Q: The target is a GGDEF domain-containing protein from Desulfobacterales.

Target sequence: MREKREKPNTCIHTPVSFKVLIEQERARVHRSGHHFTLLLFRLANSDALEEDLHKILFPTIMRRIRKIDQLGLYDENHIGLLLPHTAVEGARKLADELYRIVPIGEHVETSEFYVYP

Starting minibinder: MSLADEEFERIELPPIRDADGNEVPVVVLYRADDDDDGRRDPDNILRVRINHKRNRFTAEQFAEVVRRAREALQ

Computed backbone of the complex, before any changes:
């Protein structure tokens, strides 16, 4: 019996781990000329969200991102999405789609897009 | 501000209007290299901040923000 699900995007990164991924992607873009977008969701009332974050928000987001995308916390108030090979327009479409999902739209106050380069 | 911005240099650009006519500043953040090499590597970071409650952009307006930010880094 071999139930092996080795999906890079099944990991929810801590803030330290997520920032390491950002630095690694910056180095790749600098060397290869690809683009990536960092999408940060600011959480509304983050003190009340811990259980919903892990039970609802992360699984919902995980089902809608690609295997190469990375999901984690940027800090205690922001969910981070690292989107390789994605221009800001694609990141905006993803953010808009996620907002339409009621649990996400209720918990996310704003989105910020960081475009490299 | 929950982001650690002290590591980045900042270029402020003229604001762009969103779909509702509000002026939104465009700020480009990039990492300054303080090493003795002096050569600026392109750790260019375009920052576009959107408050979903206040600032809506059409696809054309969003592309304009990106275009302006990229021009500032040339």
């Amino acid at each position: 019996m071999r139930e092996k699900r080795e999906k890079p995007n099944t990991c929810i990164h801590t803030p330290v781990s997520f920032k390491v991924l950002i630095e690694q992607e910056r180095a790749r873009v600098h060397r290869s000329g690809h683009h990536f977008t960092l999408l940060l969701f600011r959480l509304a009332n983050s003190d009340a969200l811990e259980e919903d974050l892990h039970k609802i928000l992360f699984p919902t987001i995980m089902r809608r991102i690609r295997k190469i995308d990375q999901l984690g916390l940027y800090d205690e108030n922001h969910i981070g999405l690292l989107l390789p090979h994605t221009a800001v327009e694609g990141a905006r479409k993803l953010a808009d789609e996620l907002y339409r999902i009621v649990p996400i739209g209720e918990h996310v106050e704003t989105s910020e897009f960081y475009v490299y380069p | 501000m929950s982001l650690a911005d002290e590591e980045f240099e900042r270029i402020e650009l003229p604001p762009i209007r969103d779909a509702d006519g509000n002026e939104v500043p465009v700020v480009v953040l990039y990492r300054a290299d303080d090493d003795d090499d002096g050569r600026r590597d392109p750790d260019n970071i375009l920052r576009v901040r959107i408050n979903h409650k206040r600032n809506r952009f059409t696809a054309e307006q969003f592309a304009e923000v990106v275009r302006r930010a990229r021009e500032a880094l040339q």

A: Every structure and change in binding here comes from a model's prediction of the interface, not from measurement.

Q: What do Ser2Leu, Leu46Tyr, His52Lys and Phe57Tyr do to the binder?

A: They are predicted to be harmful, so the starting design remains the template, the best design so far. In it, binder Leu46 pairs backbones with target Val115, and binder His52 hydrogen-bonds to target Tyr99 and Ser111. The mutant cannot be placed reliably, leaving its contacts unknown.

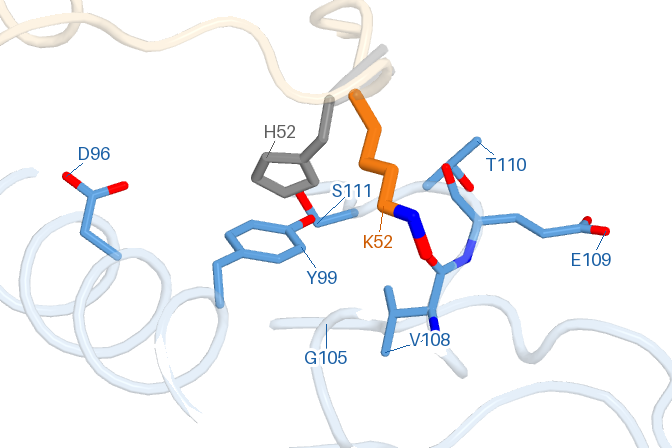
His52Lys near target Tyr99 and Ser111, with the old side chain gray, the new one orange and target residues blue. Dashes in these pictures mark polar contacts in a single prediction; the text follows the consensus of the predictions, so the two can differ.

Q: What about Phe8Trp, Leu46Ala, Arg49His and Phe62Leu?

A: This set is computed to be unfavorable, with no dependable binding mode. The template's Phe62 rests against target Val88, Arg92 and Phe113, and its Leu46 against target Val115. Smaller side chains may fill these spaces poorly.

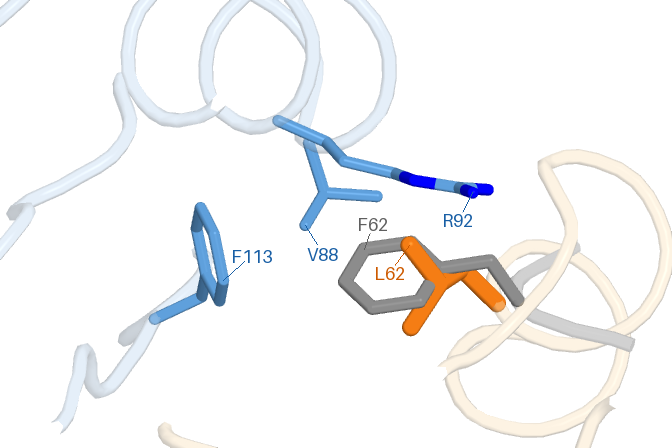
Phe62Leu, overlaid on the template's pose, beside target Val88, Arg92 and Phe113.

Q: And Arg31Ile, Arg47Phe, Phe57His and Arg70Thr?

A: The mutant is less likely to bind, by the model, and its position is uncertain. Binder Arg47 normally hydrogen-bonds to target Tyr114, and binder Arg70 to the backbone of target Pro117. Phenylalanine cannot make the first bond, and threonine may be too short for the second.

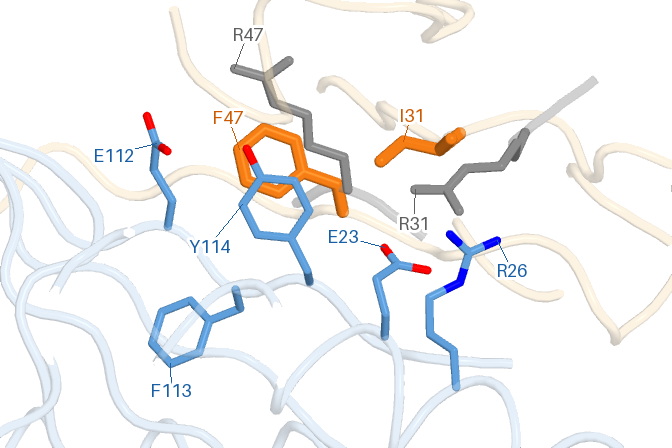
Arg47Phe and Arg31Ile, with target Arg26, Glu112 and Tyr114.

Q: How do Leu3Gln, Arg31Tyr, Leu46Ala and Arg49Ile fare?

A: They are predicted to be harmful, and no reliable complex emerges. The template's Leu3 touches target Tyr74 and Tyr114, while its Arg49 forms a salt bridge with target Glu112. The mutations remove that charge and two hydrophobic leucines, but their effects cannot be separated.

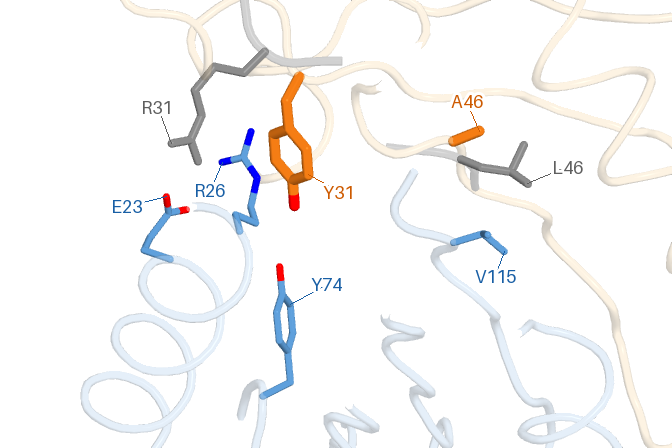
Leu46Ala and Arg31Tyr, with target Val115 and Arg26.

Q: What follows from Asp41Leu, Arg47Pro, Ile50Asp and Asn51Leu?

A: The computed effect is unfavorable, again without a trustworthy placement. Binder positions 47 and 50 lie in the strand that pairs with the target's strand. Proline may distort it, and aspartate puts a charge where isoleucine meets target Phe113.

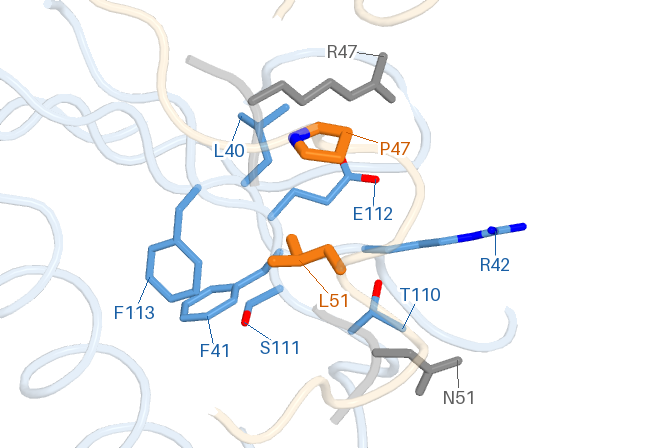
Asn51Leu and Arg47Pro, overlaid on the template's pose, near target Thr110, Glu112 and Phe113.

Q: What about Ala4Leu, Asp43Asn, Ile45Trp and Ile50Phe?

A: Predicted affinity increases greatly, and this mutant becomes the template. The binder shifts, and its Leu4 reaches target Leu40, Tyr74 and His78, where alanine had no lasting contact. Its Asn43 hydrogen-bonds to target His30 and Tyr116.

In the binder's strand, Trp45 keeps isoleucine's contacts with target Tyr114 and Tyr116 and adds Ile22 and Phe36. Binder Phe50 keeps target Phe113 and adds Arg92 and Tyr99. Binder Asp33 also gains a salt bridge to target Arg26. Fuller coverage of hydrophobic surface probably helps, though no single mutation can take the credit.

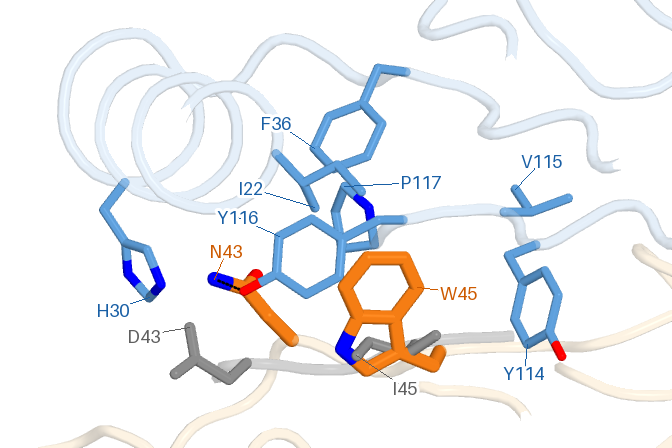
Ile45Trp and Asp43Asn among target Ile22, His30, Phe36, Tyr114 and Tyr116.

Q: On that template, what do Asp35Ser, Leu46Lys and Ala59Pro do?

A: They are predicted to be very harmful, leaving no credible binding mode. Serine cannot keep binder Asp35's salt bridge to target Arg26, and lysine brings charge beside target Val115. Binder Ala59 normally touches target Glu89, Arg92 and Lys93, and proline might disturb that fit.

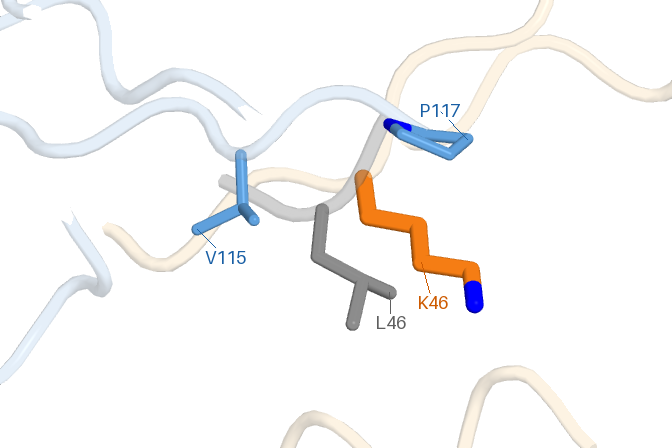
Leu46Lys beside target Val115 and Pro117.

Q: And Leu3Phe, Asp35Gln and His52Val?

A: Binding is far less likely, by the model. In the template, these positions meet target Tyr114, Arg26 and Tyr99, respectively. Glutamine lacks the charge for the salt bridge, but without a reliable mutant complex the cause stays open.

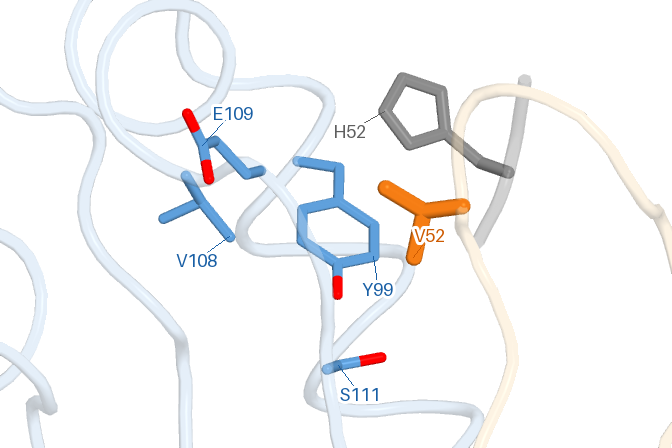
His52Val near target Tyr99, Val108, Glu109 and Ser111.

Q: How do Asp41Leu and Phe57Leu fare?

A: The pair is predicted to be helpful and is carried forward. In a binder loop, Leu41 now lies against target His30, whereas aspartate had no stable partner, which may explain the gain. Binder position 57 keeps its backbone hydrogen bond to target Arg92, which needs no aromatic ring.

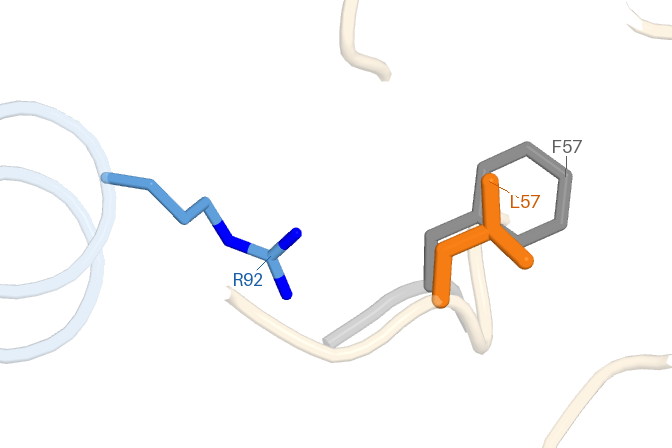
Phe57Leu beside target Arg92.

Q: What comes of Asp34Arg, Asn44Leu and Val48Gln?

A: Predicted affinity increases, and all three join the template. Their own contacts do not explain it: binder positions 34 and 48 keep backbone bonds to target Arg26 and Phe113, and position 44 remains peripheral. The benefit may be indirect, since binder Asn51 and His52 gain hydrogen bonds to target Glu109 while some nearby contacts lapse.

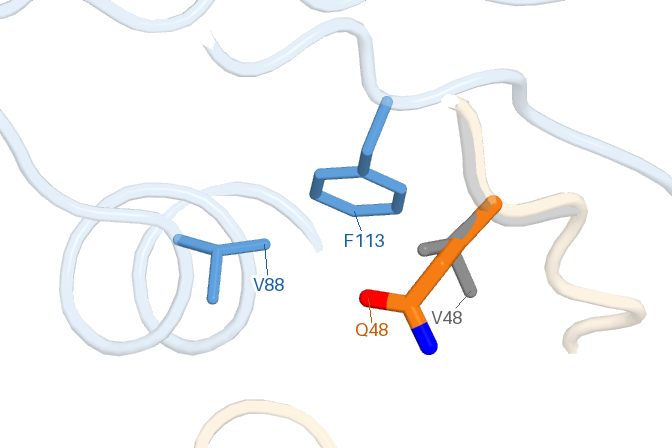
Val48Gln with target Val88 and Phe113.

Q: What about Phe50Val, Asn51Leu, Phe62Asp and Ala63Asp?

A: Together they are computed to be unfavorable. Binder Val50 loses the ring's contact with target Arg92, and binder Leu51 the bond to target Glu109. Binder Asp62 forms a salt bridge with target Arg92 but leaves Phe113, while binder Asp63 sits near the equally negative target Glu89. Lost packing and repulsion may outweigh the new bridge.

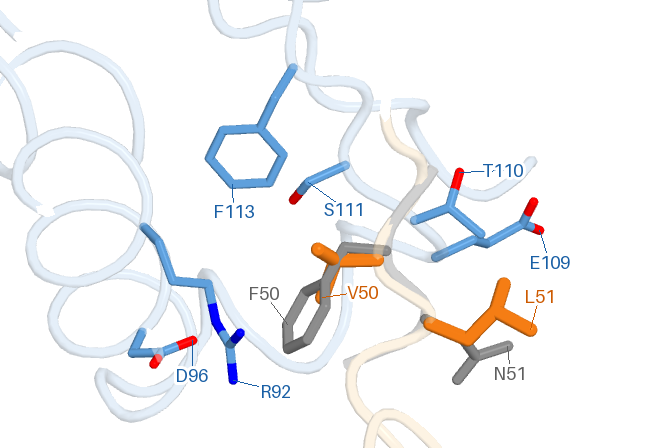
Phe50Val and Asn51Leu near target Arg92, Glu109, Thr110 and Phe113.

Q: And Leu3Trp with Val66His?

A: They are predicted to be harmless but bring no gain, so the template stays. Binder residue 3 moves from target Tyr74 and Tyr114 to Ile22 and Glu23, and binder His66 touches target Val115 as well as Val88. Binder Leu4 loses target Leu40 and His78, perhaps offsetting the additions.

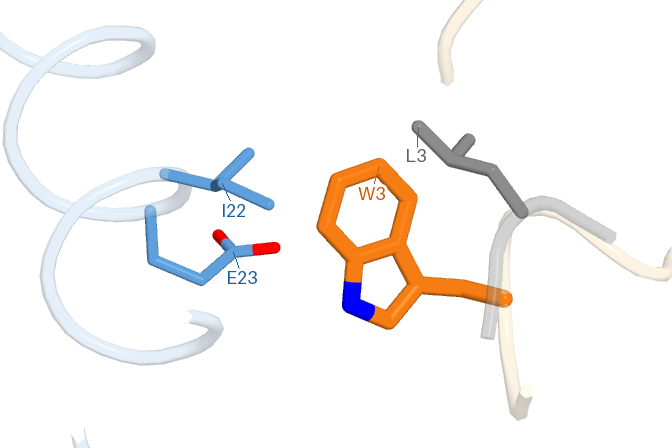
Leu3Trp by target Ile22 and Glu23, with the template overlaid on the new pose.

Q: What do Ala59Val and Val66Pro do?

A: Predicted affinity is about unchanged, and neither is kept. In the binder's helix, Val59 adds target Glu89 to alanine's contacts with Arg92 and Lys93. Binder Pro66 meets target Val88 as valine does. Elsewhere, the hydrogen bonds to target Glu109 give way to other contacts.

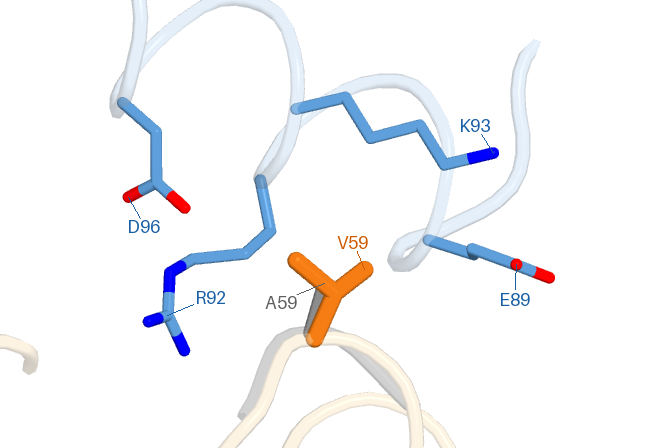
Ala59Val near target Glu89, Arg92 and Lys93.

Q: How about Leu3His, Arg47Val and Ala59Arg?

A: Predicted affinity decreases sharply. Binder Val47 still touches target Tyr114 but loses arginine's hydrogen bond to it and the salt bridge to target Glu112. Binder residue 3 leaves target Tyr74 and Tyr114 for Arg26. These losses seem to outweigh a new salt bridge from binder Arg59 to target Asp96.

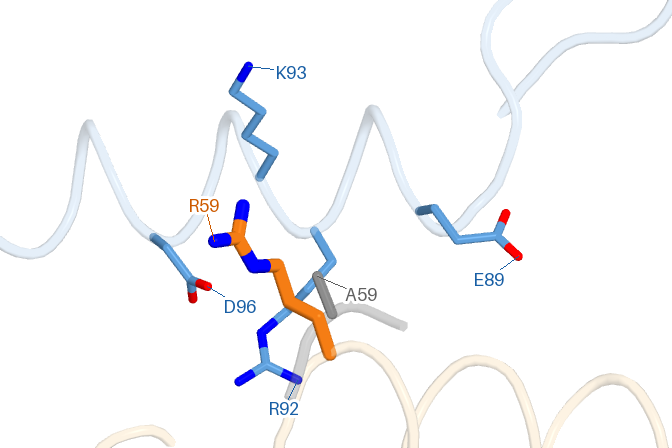
Ala59Arg with target Arg92, Lys93 and Asp96.

Q: What happens with Lys53Gln and Thr58Ile?

A: The pair is computed to be strongly unfavorable. The binder docks differently, and its residue 53, formerly just brushing target Tyr99 and Glu109, hydrogen-bonds to target Glu89. Binder residue 58 loses its backbone bond to target Arg92. Threonine may help shape the loop leading into the helix, although its role is not isolated.

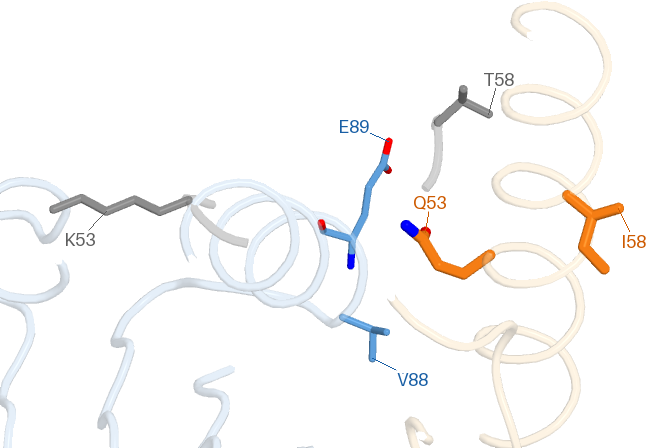
Lys53Gln and Thr58Ile with target Val88 and Glu89, the template overlaid on the new pose.

Q: And Gln48Leu, Arg49Glu, Phe50Asn and His52Pro?

A: This mutant is about as likely to bind, by the model, and the template stands. Binder residue 49 trades its salt bridge with target Glu112 for one with target Arg42. Binder Asn50 loses target Phe113, and binder Pro52 retains only target Tyr99. Backbone pairing survives at binder positions 48 and 50, which may explain the tolerance.

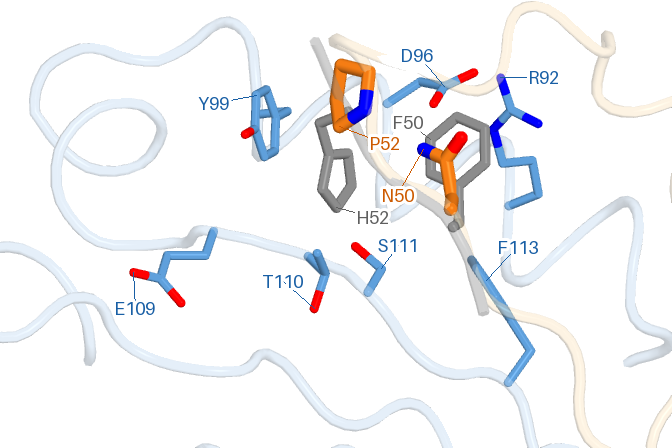
His52Pro and Phe50Asn near target Arg92, Tyr99, Ser111 and Phe113.

Q: What comes of Leu44Gln, Asn51Asp and His52Trp?

A: They are computed to be neutral and are not carried forward. Binder Gln44 gains a bond to the backbone of target Pro117. Binder Trp52 stays against target Tyr99, reaches Phe41 and Val108, and hydrogen-bonds to Asp96. Losing the bonds to target Glu109 may cancel these gains.

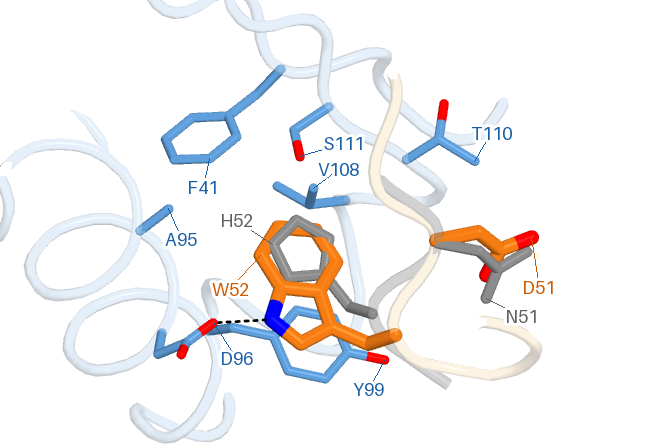
His52Trp and Asn51Asp among target Phe41, Asp96, Tyr99 and Thr110.

Q: How do Leu41Glu and Lys53Glu fare?

A: They are predicted to be harmful. Both binder loop positions go from glancing contact to hydrogen bonds, with target His30 and Tyr99 respectively, but binder Asn51 and His52 lose target Glu109. Added negative charge near that glutamate may be responsible.

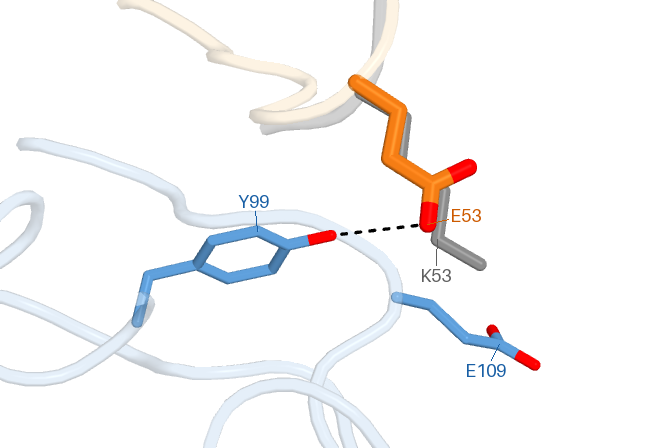
Lys53Glu beside target Tyr99 and Glu109.

Q: What about Gln48Pro and Ala59Leu?

A: Predicted affinity holds about level, so the template is unchanged. Binder Leu59 touches target Arg92 and Lys93, as alanine does. Binder Pro48, lacking an amide hydrogen, rests on target Phe113 without the backbone bond, and binder Phe50 loses its pairing with target Ser111. The contacts do not explain why this costs so little.

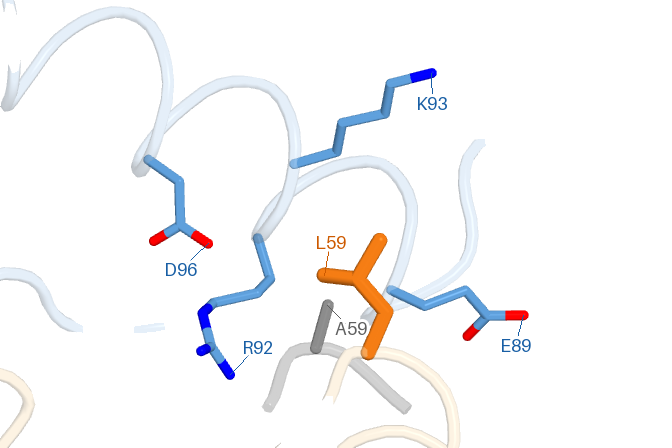
Ala59Leu near target Arg92 and Lys93.

Q: Which design is best overall?

A: The current template, which by the model is far more likely to bind than the start and has a confidently predicted interface. It carries Ala4Leu, Asp34Arg, Asp41Leu, Asp43Asn, Asn44Leu, Ile45Trp, Val48Gln, Ile50Phe and Phe57Leu.

Final sequence: MSLLDEEFERIELPPIRDADGNEVPVVVLYRADRDDDGRRLPNLWLRQRFNHKRNRLTAEQFAEVVRRAREALQ

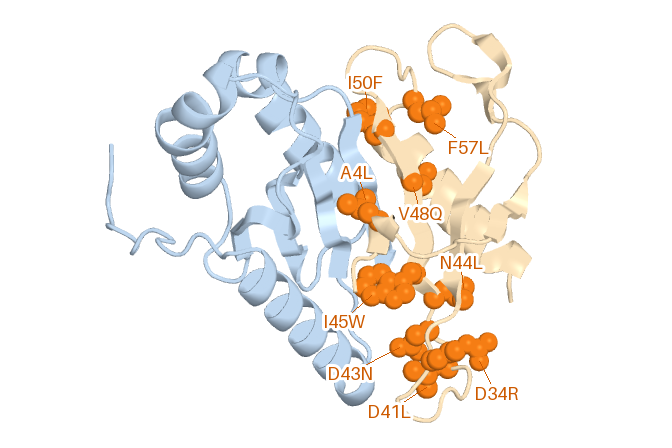
The final complex, with the target pale blue, the binder pale orange and side chains that differ from the start as orange spheres.

Q: What does this target want from a binder?

A: The predictions favor a strand whose positions 46, 48 and 50 pair with target Val115, Phe113 and Ser111, surrounded by large hydrophobic side chains. The biggest gain comes with binder Leu4, Trp45 and Phe50 for packing and Asn43 for hydrogen bonding, though only as a group.

They also favor keeping binder Arg47 against target Glu112 and Tyr114, binder Phe62 against target Val88, Arg92 and Phe113, and leucine at binder position 46. Every mutant replacing one of these fares worse, always alongside other mutations. Binder positions 48, 49, 50, 52, 59 and 66 accept quite different side chains in some combinations.

The predictions argue against acidic residues near target Glu89 or Glu109, and against disturbing the binder loop whose backbone holds target Arg92. A new salt bridge or hydrogen bond is no assurance of better predicted binding when existing contacts are lost with it.